Mutating a minibinder against a Bacteroidota START-like protein

The starting design is a 92-residue minibinder that sits against its target, a START-like domain-containing protein from Bacteroidota, using a loop and its third and fourth helices.

Target sequence: MARKKFTLEYIINSSPAILFEFVTDPSSLAQWFADYCDAQEDDYIFGWNGQYQKAELLEILNDDYVKYRWLDSPEDEYFSFKVYKSEISFETVLEVTDFADQKEIKDVSNLWDKQIDDLRYAIGAS

Starting design: SDEFLELLDEDFLELVKEQAKIFVDKYGKEGGMNRYGAMLLQNHLEELFREYYEGDDDDDDDDDSEESRRALEALIPYAFELIRELIKERAQ

Modelled complex:
Amino acid sequence: MARKKFTLEYIINSSPAILFEFVTDPSSLAQWFADYCDAQEDDYIFGWNGQYQKAELLEILNDDYVKYRWLDSPEDEYFSFKVYKSEISFETVLEVTDFADQKEIKDVSNLWDKQIDDLRYAIGAS
Amino acid sequence: SDEFLELLDEDFLELVKEQAKIFVDKYGKEGGMNRYGAMLLQNHLEELFREYYEGDDDDDDDDDSEESRRALEALIPYAFELIRELIKERAQ
């Protein structure tokens, strides 16, 4: 099965600038996305229960979007966060783009849903 | 060993060990598991624990619930230590 690109949207009760910090800064990412995060220039490492995965920062446009690539994934795959304020509702929107096997998209989407709940908590507690 | 792990049924701990082997086979790589594998295992163990110990009984907010919660909190690190050992063993 070919791997598929998919996008999820979430409403986050924060300013776009604060949300953008939480999807780019290692100490902020370590509050919700991973148990551990460190970065040196474009080289990121994330950890979950002592399991580590390396990523590369591919593109960043401040307060707009950030794009990462897992080093152990195909070179044309990535995951990304796009942040903007809706011009209609004035709510902050987070768009998450990821790649997965078609049969795994539901499980990966449920995983993102759980992590985004953690993100909301982390932003609200800060 | 954590005191709360001793409260768990030996049959359940064997089930956890079997699940650890399955997850290492499916998601294990030299050096560990990726995000997807690690997070799926944690979620799976939490669900398995709930099904095994809580079953159809949904009104469990008494003292047994606190003891159960602590047992689950001990189970996750135990399972990931098994994962680390299995992955290390297979890299040899």

All structures and binding effects described here are predicted by computation, not measured in a laboratory.

The binder's loop, including Lys29, Met33 and Asn34, meets the target's strand residues Gln51 and Gln53 and loop residue Asp72. Helix 3 lays Arg35, Tyr36 and Met39 against a largely hydrophobic target surface that includes Trp48, Val108, Leu111 and Trp112. Further along it, Gln42 hydrogen-bonds to target Asn49, while Asn43 and Glu46 reach target Lys114. Helix 4 brings Phe80 and Arg84 up to the target's Asn49 loop. Each candidate below adds one mutation to the incumbent, the best design so far, and is compared with it.

Candidate 1. The predicted effect of R35V is that binding gets weaker. In helix 3, Arg35 lies against the target's Phe33, Trp48 and Trp112, and hydrogen-bonds to Gln115 and, through a backbone contact, Gln53. The valine variant cannot be placed reliably on the target. Presumably this short side chain replaces neither arginine's long packing surface nor its polar tip.

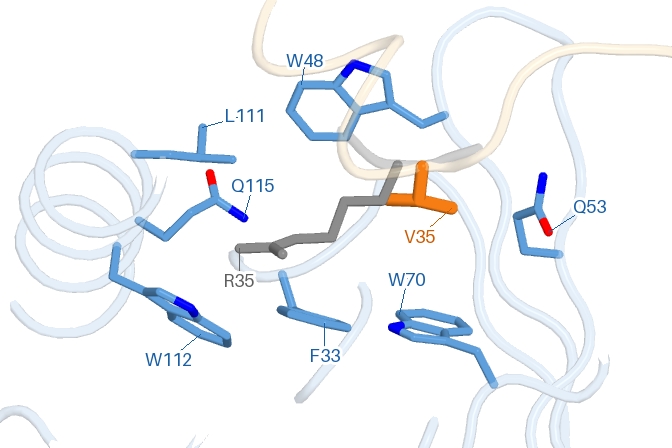
R35V, with the old side chain gray, the new one orange, and target residues including Phe33, Trp48, Trp112 and Gln115 blue. Only one of the repeated predictions is pictured each time, with dashes for its possible hydrogen bonds; the text counts only contacts that most of the models share.

Candidate 2. N34Q is predicted to impair binding. Asn34, in the binder's loop, rests against target Gln53. Glutamine keeps the amide and adds just one methylene, yet the binding arrangement becomes uncertain, which suggests the loop is sensitive to side-chain size or shape here.

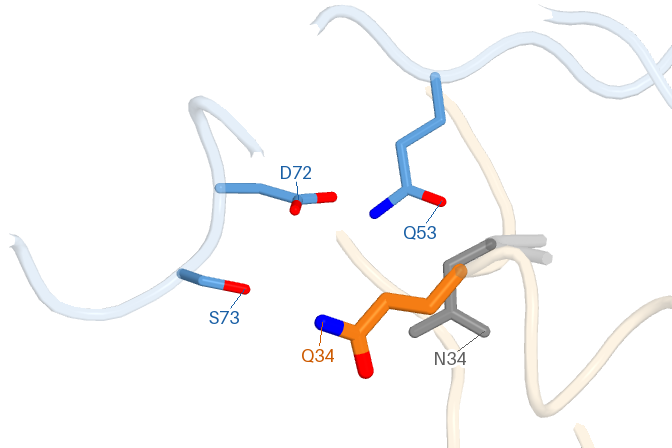
N34Q beside target Gln53, Asp72 and Ser73.

Candidate 3. The K29I variant is expected to bind the target much better. Lys29 forms a salt bridge with target Asp72, whereas isoleucine packs against both Asp72 and Gln53. Nearby, binder Gly31 gains a backbone-to-backbone hydrogen bond with target Tyr52, Tyr36 reaches target Leu111, and Ala38 reaches target Trp48. In exchange, the binder's Met33, Asn34 and Tyr36 lose packing against the target's Gln51, Gln53 and Glu104, respectively. A better-seated loop seems to be worth more than the salt bridge, and this design becomes the incumbent.

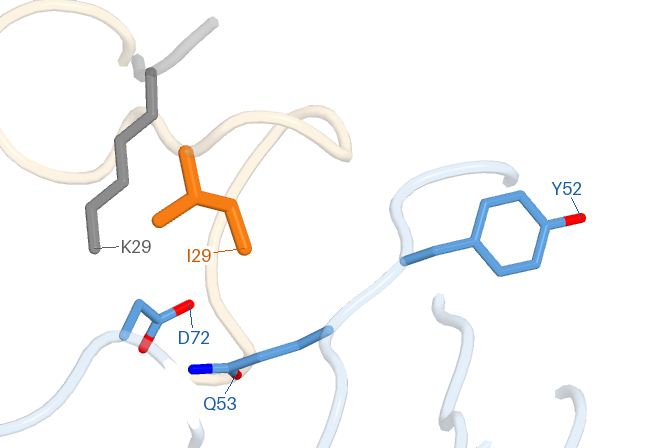
K29I with target Tyr52, Gln53 and Asp72.

Candidate 4. With F80L, modelled binding gets much weaker. Phe80, in helix 4, covers target Asn49 and Gln51, and the leucine variant has no dependable bound position. Leucine is still hydrophobic, so what is missing may be the broad, flat ring, a good partner for amide side chains.

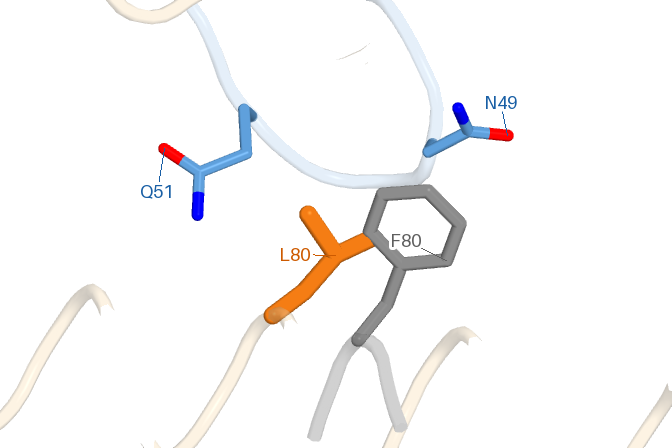
F80L next to target Asn49 and Gln51.

Candidate 5. M33E sharply impairs predicted binding. The binder's loop residue Met33 makes a backbone hydrogen bond with target Gln51. Glutamate could in principle keep that bond, but no trustworthy complex emerges. A negative charge may be costly where the loop closes against the target.

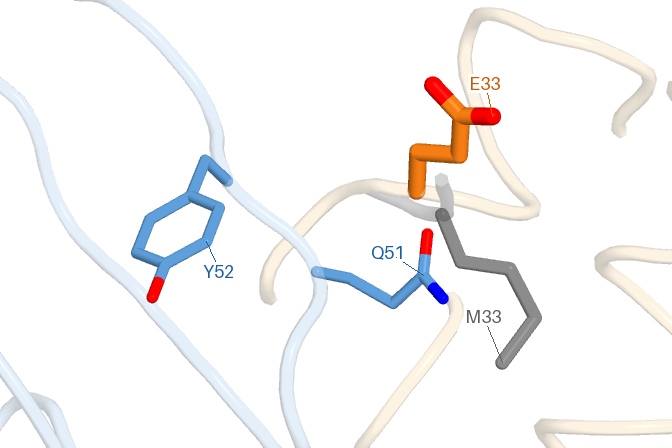
M33E alongside target Gln51 and Tyr52.

Candidate 6. The R84N variant is expected to bind about the same. In the incumbent, Arg84 of helix 4 hydrogen-bonds to the backbone of target Gly50, and asparagine bonds to Gln51 instead. One polar contact apparently substitutes for the other, and the incumbent keeps its arginine.

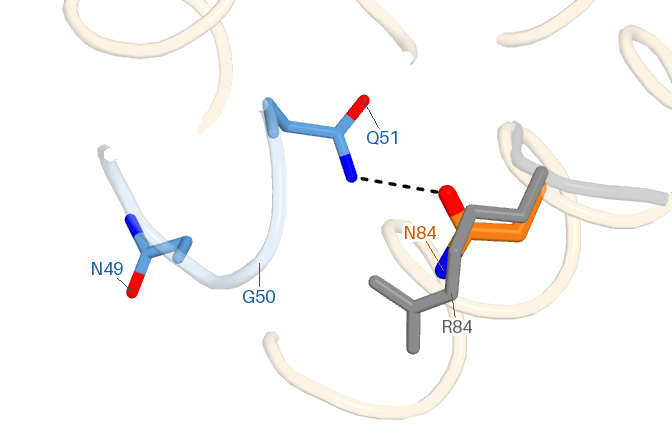
R84N near target Asn49, Gly50 and Gln51.

Candidate 7. The predicted effect of F80Q is much weaker binding. Glutamine could offer hydrogen bonds to target Asn49 and Gln51, where Phe80 packs, but the variant's placement is unresolved. Both a polar and an aliphatic replacement fall short, strengthening the inference that the ring matters.

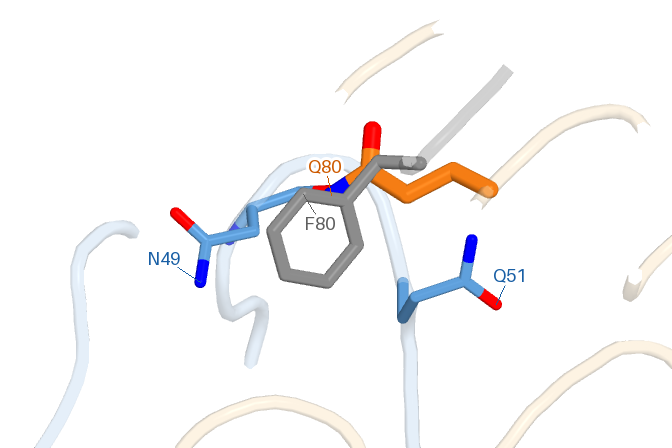
F80Q with target Asn49 and Gln51.

Candidate 8. R84Y is predicted to impair binding. Tyrosine gives up Arg84's bond to the target's Gly50 backbone and finds no lasting contact of its own. Binder Ala38 gains a backbone hydrogen bond with target Asn49, but Gln42 loses its bond to that residue. Together with the asparagine result, this suggests that position 84 needs a polar group that actually reaches a partner.

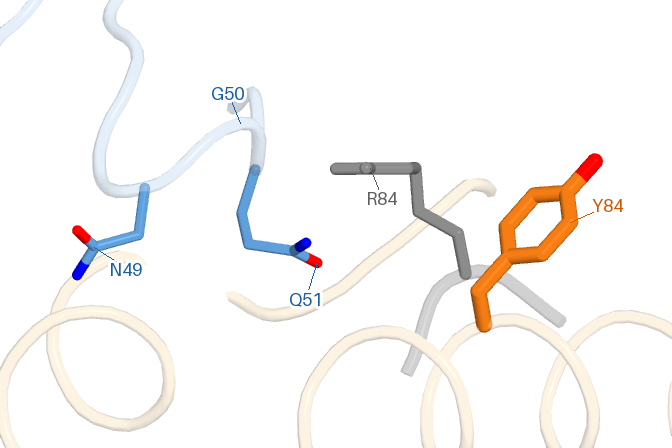
R84Y beside target Asn49, Gly50 and Gln51.

Candidate 9. The R35N variant is expected to bind much worse. In the current incumbent, Arg35 keeps its earlier contacts, also packs against target Trp70 and Leu111, and forms a salt bridge with Asp98. With asparagine, no convincing bound arrangement appears. Like valine, it is short and uncharged, so the site probably wants arginine's reach, its charge, or both.

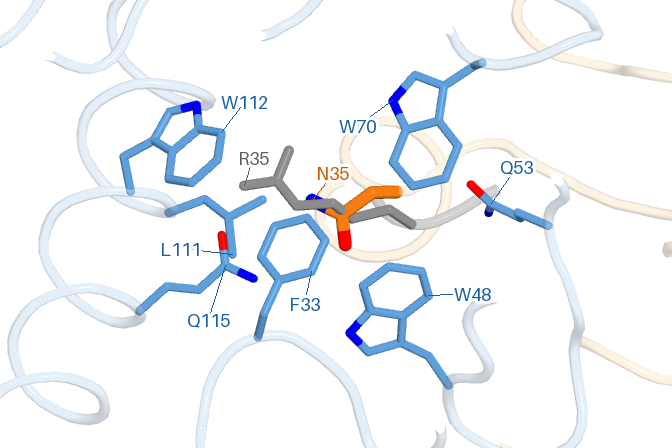
R35N among target Phe33, Trp48, Trp70, Leu111, Trp112 and Gln115.

Candidate 10. With A38E, computed binding gets much weaker. Ala38, in helix 3, tucks its methyl group against target Trp48 and Gln51. The glutamate variant cannot be positioned with confidence, plausibly because it pushes both bulk and charge into a close fit.

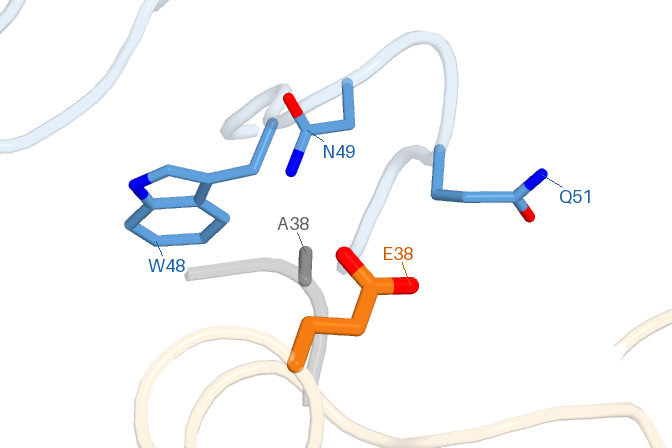
A38E facing target Trp48, Asn49 and Gln51.

Candidate 11. N34I greatly impairs predicted binding. Asn34 now only grazes target Gln53, yet isoleucine leaves the complex ill-defined. So slight a contact does not explain the loss. Since glutamine also does worse, asparagine may be supporting the shape of the binder's own loop.

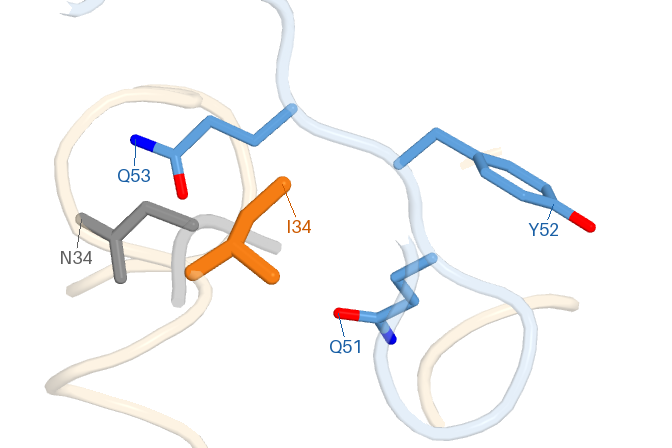
N34I near target Gln51, Tyr52 and Gln53.

Candidate 12. The G31L variant is expected to bind much worse. Gly31 pairs its backbone with that of target Tyr52, and with leucine there is no reliable picture of the bound state. Glycine permits close approach and unusual backbone angles, and the loop may need either to make this bond.

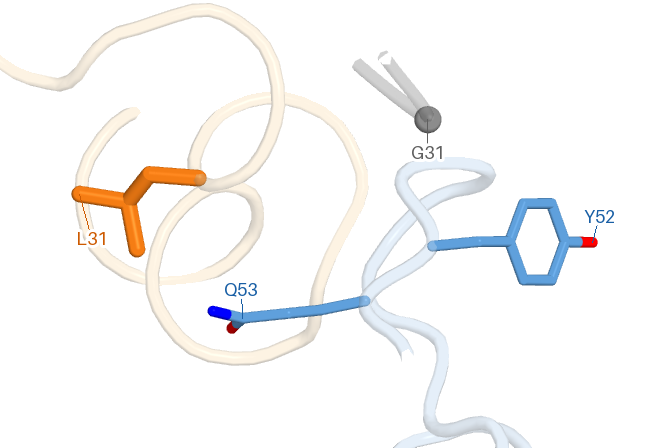
G31L, laid onto the earlier design's pose, with target Tyr52 and Gln53.

Candidate 13. The predicted effect of M33L is that binding gets stronger. Leucine keeps the backbone hydrogen bond that methionine makes with target Gln51, so the contacts do not explain the gain. It stays nonpolar, unlike glutamate, and is less flexible than methionine, which may steady the loop. The new incumbent carries K29I and M33L.

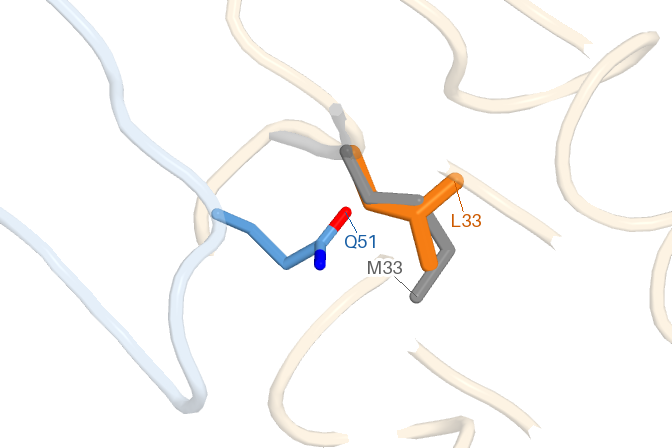
M33L beside target Gln51.

Candidate 14. Y36R is predicted to impair binding severely. Tyr36, in helix 3, lies on a target helix at Asp107, Val108 and Leu111. Although arginine might pair with Asp107, the variant settles into no credible binding position. The mostly nonpolar patch probably suits an aromatic ring better than a flexible, charged chain.

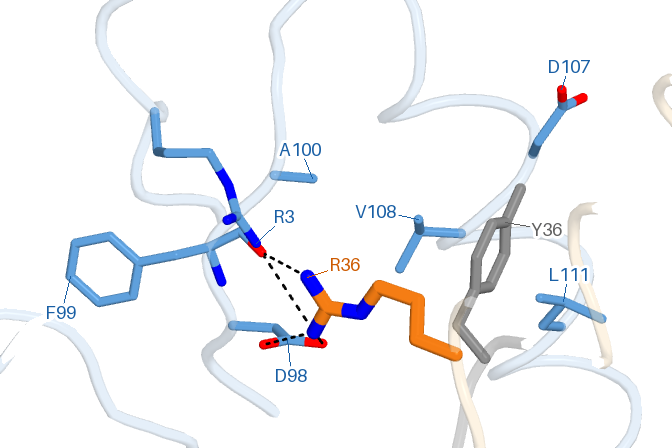
Y36R with target residues including Asp107, Val108 and Leu111.

Candidate 15. The I29V variant is expected to bind about as well as the incumbent. Valine, one carbon smaller, still touches target Asp72 but no longer Gln53. Binder Leu33 gains packing against target Gln51, while Gln42 loses its hydrogen bond to target Asn49. Either branched, nonpolar residue seems to serve, and isoleucine stays.

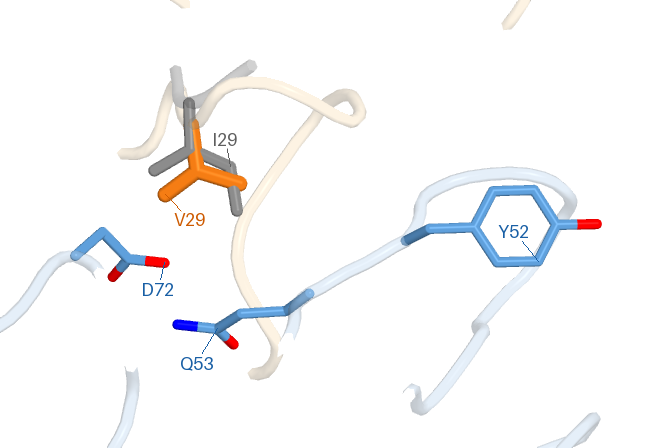
I29V with target Tyr52, Gln53 and Asp72.

Candidate 16. With R84N, now tried alongside Leu33, modelled binding gets neither stronger nor weaker. Asparagine again trades arginine's bond to the target's Gly50 backbone for one to Gln51, suggesting that positive charge is dispensable here. The incumbent is unchanged.

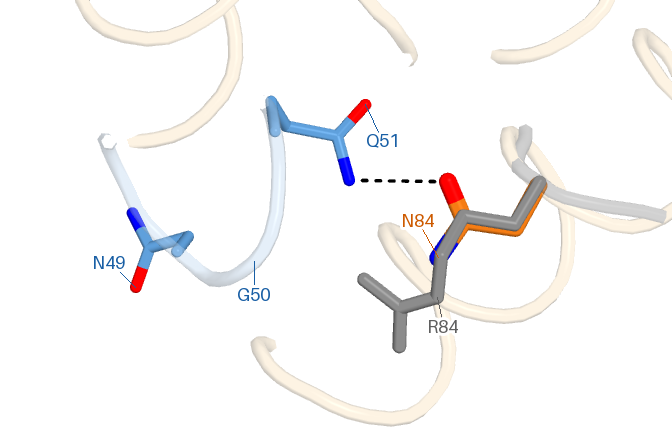
R84N in the Leu33 design, near target Asn49, Gly50 and Gln51.

Candidate 17. D56A leaves predicted binding essentially unmoved. Asp56 sits in an aspartate-rich binder loop, and neither it nor alanine keeps any contact with the target. Removing a charge away from the interface appears to matter little, and the mutation is not carried forward.

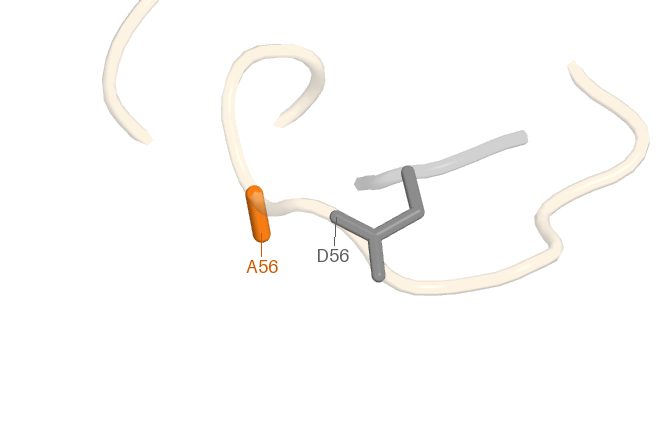
D56A, with the old binder laid onto the new pose and no target residue close enough to draw.

The best design overall is candidate 13, carrying K29I and M33L. It is predicted to bind much better than the starting design, and its interface is modelled with confidence.

Final design: SDEFLELLDEDFLELVKEQAKIFVDKYGIEGGLNRYGAMLLQNHLEELFREYYEGDDDDDDDDDSEESRRALEALIPYAFELIRELIKERAQ

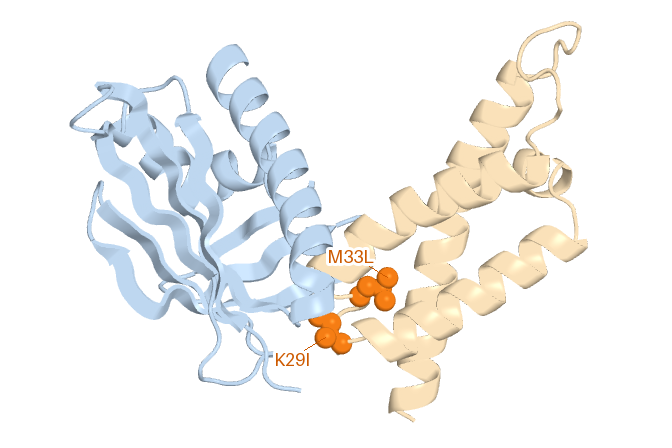
The final complex, with the target pale blue, the binder pale orange, and the side chains changed by K29I and M33L as orange spheres.

Against this target, the predictions favor a binder loop fitted closely to the strand from Gln51 to Gln53. In the binder, that means isoleucine or valine at 29, glycine at 31, leucine at 33 and asparagine at 34, with positions 31 and 33 making backbone hydrogen bonds.

On helix 3, they favor the long, charged Arg35 among the target's aromatic residues and paired with its Asp98, the aromatic Tyr36 on the target's Val108 and Leu111, and the small Ala38 against its Gln51. Binder Met39 and Gln42 also contact the target, though neither is tested by mutation. On helix 4, they favor the Phe80 ring over target Asn49 and Gln51, and a hydrogen-bonding arginine or asparagine at 84.

The binder changes to avoid, on these predictions, are shortening Arg35, replacing the rings at 36 or 80 with nonaromatic side chains, putting negative charge at 33 or 38, enlarging Gly31 or Asn34, and placing tyrosine at 84.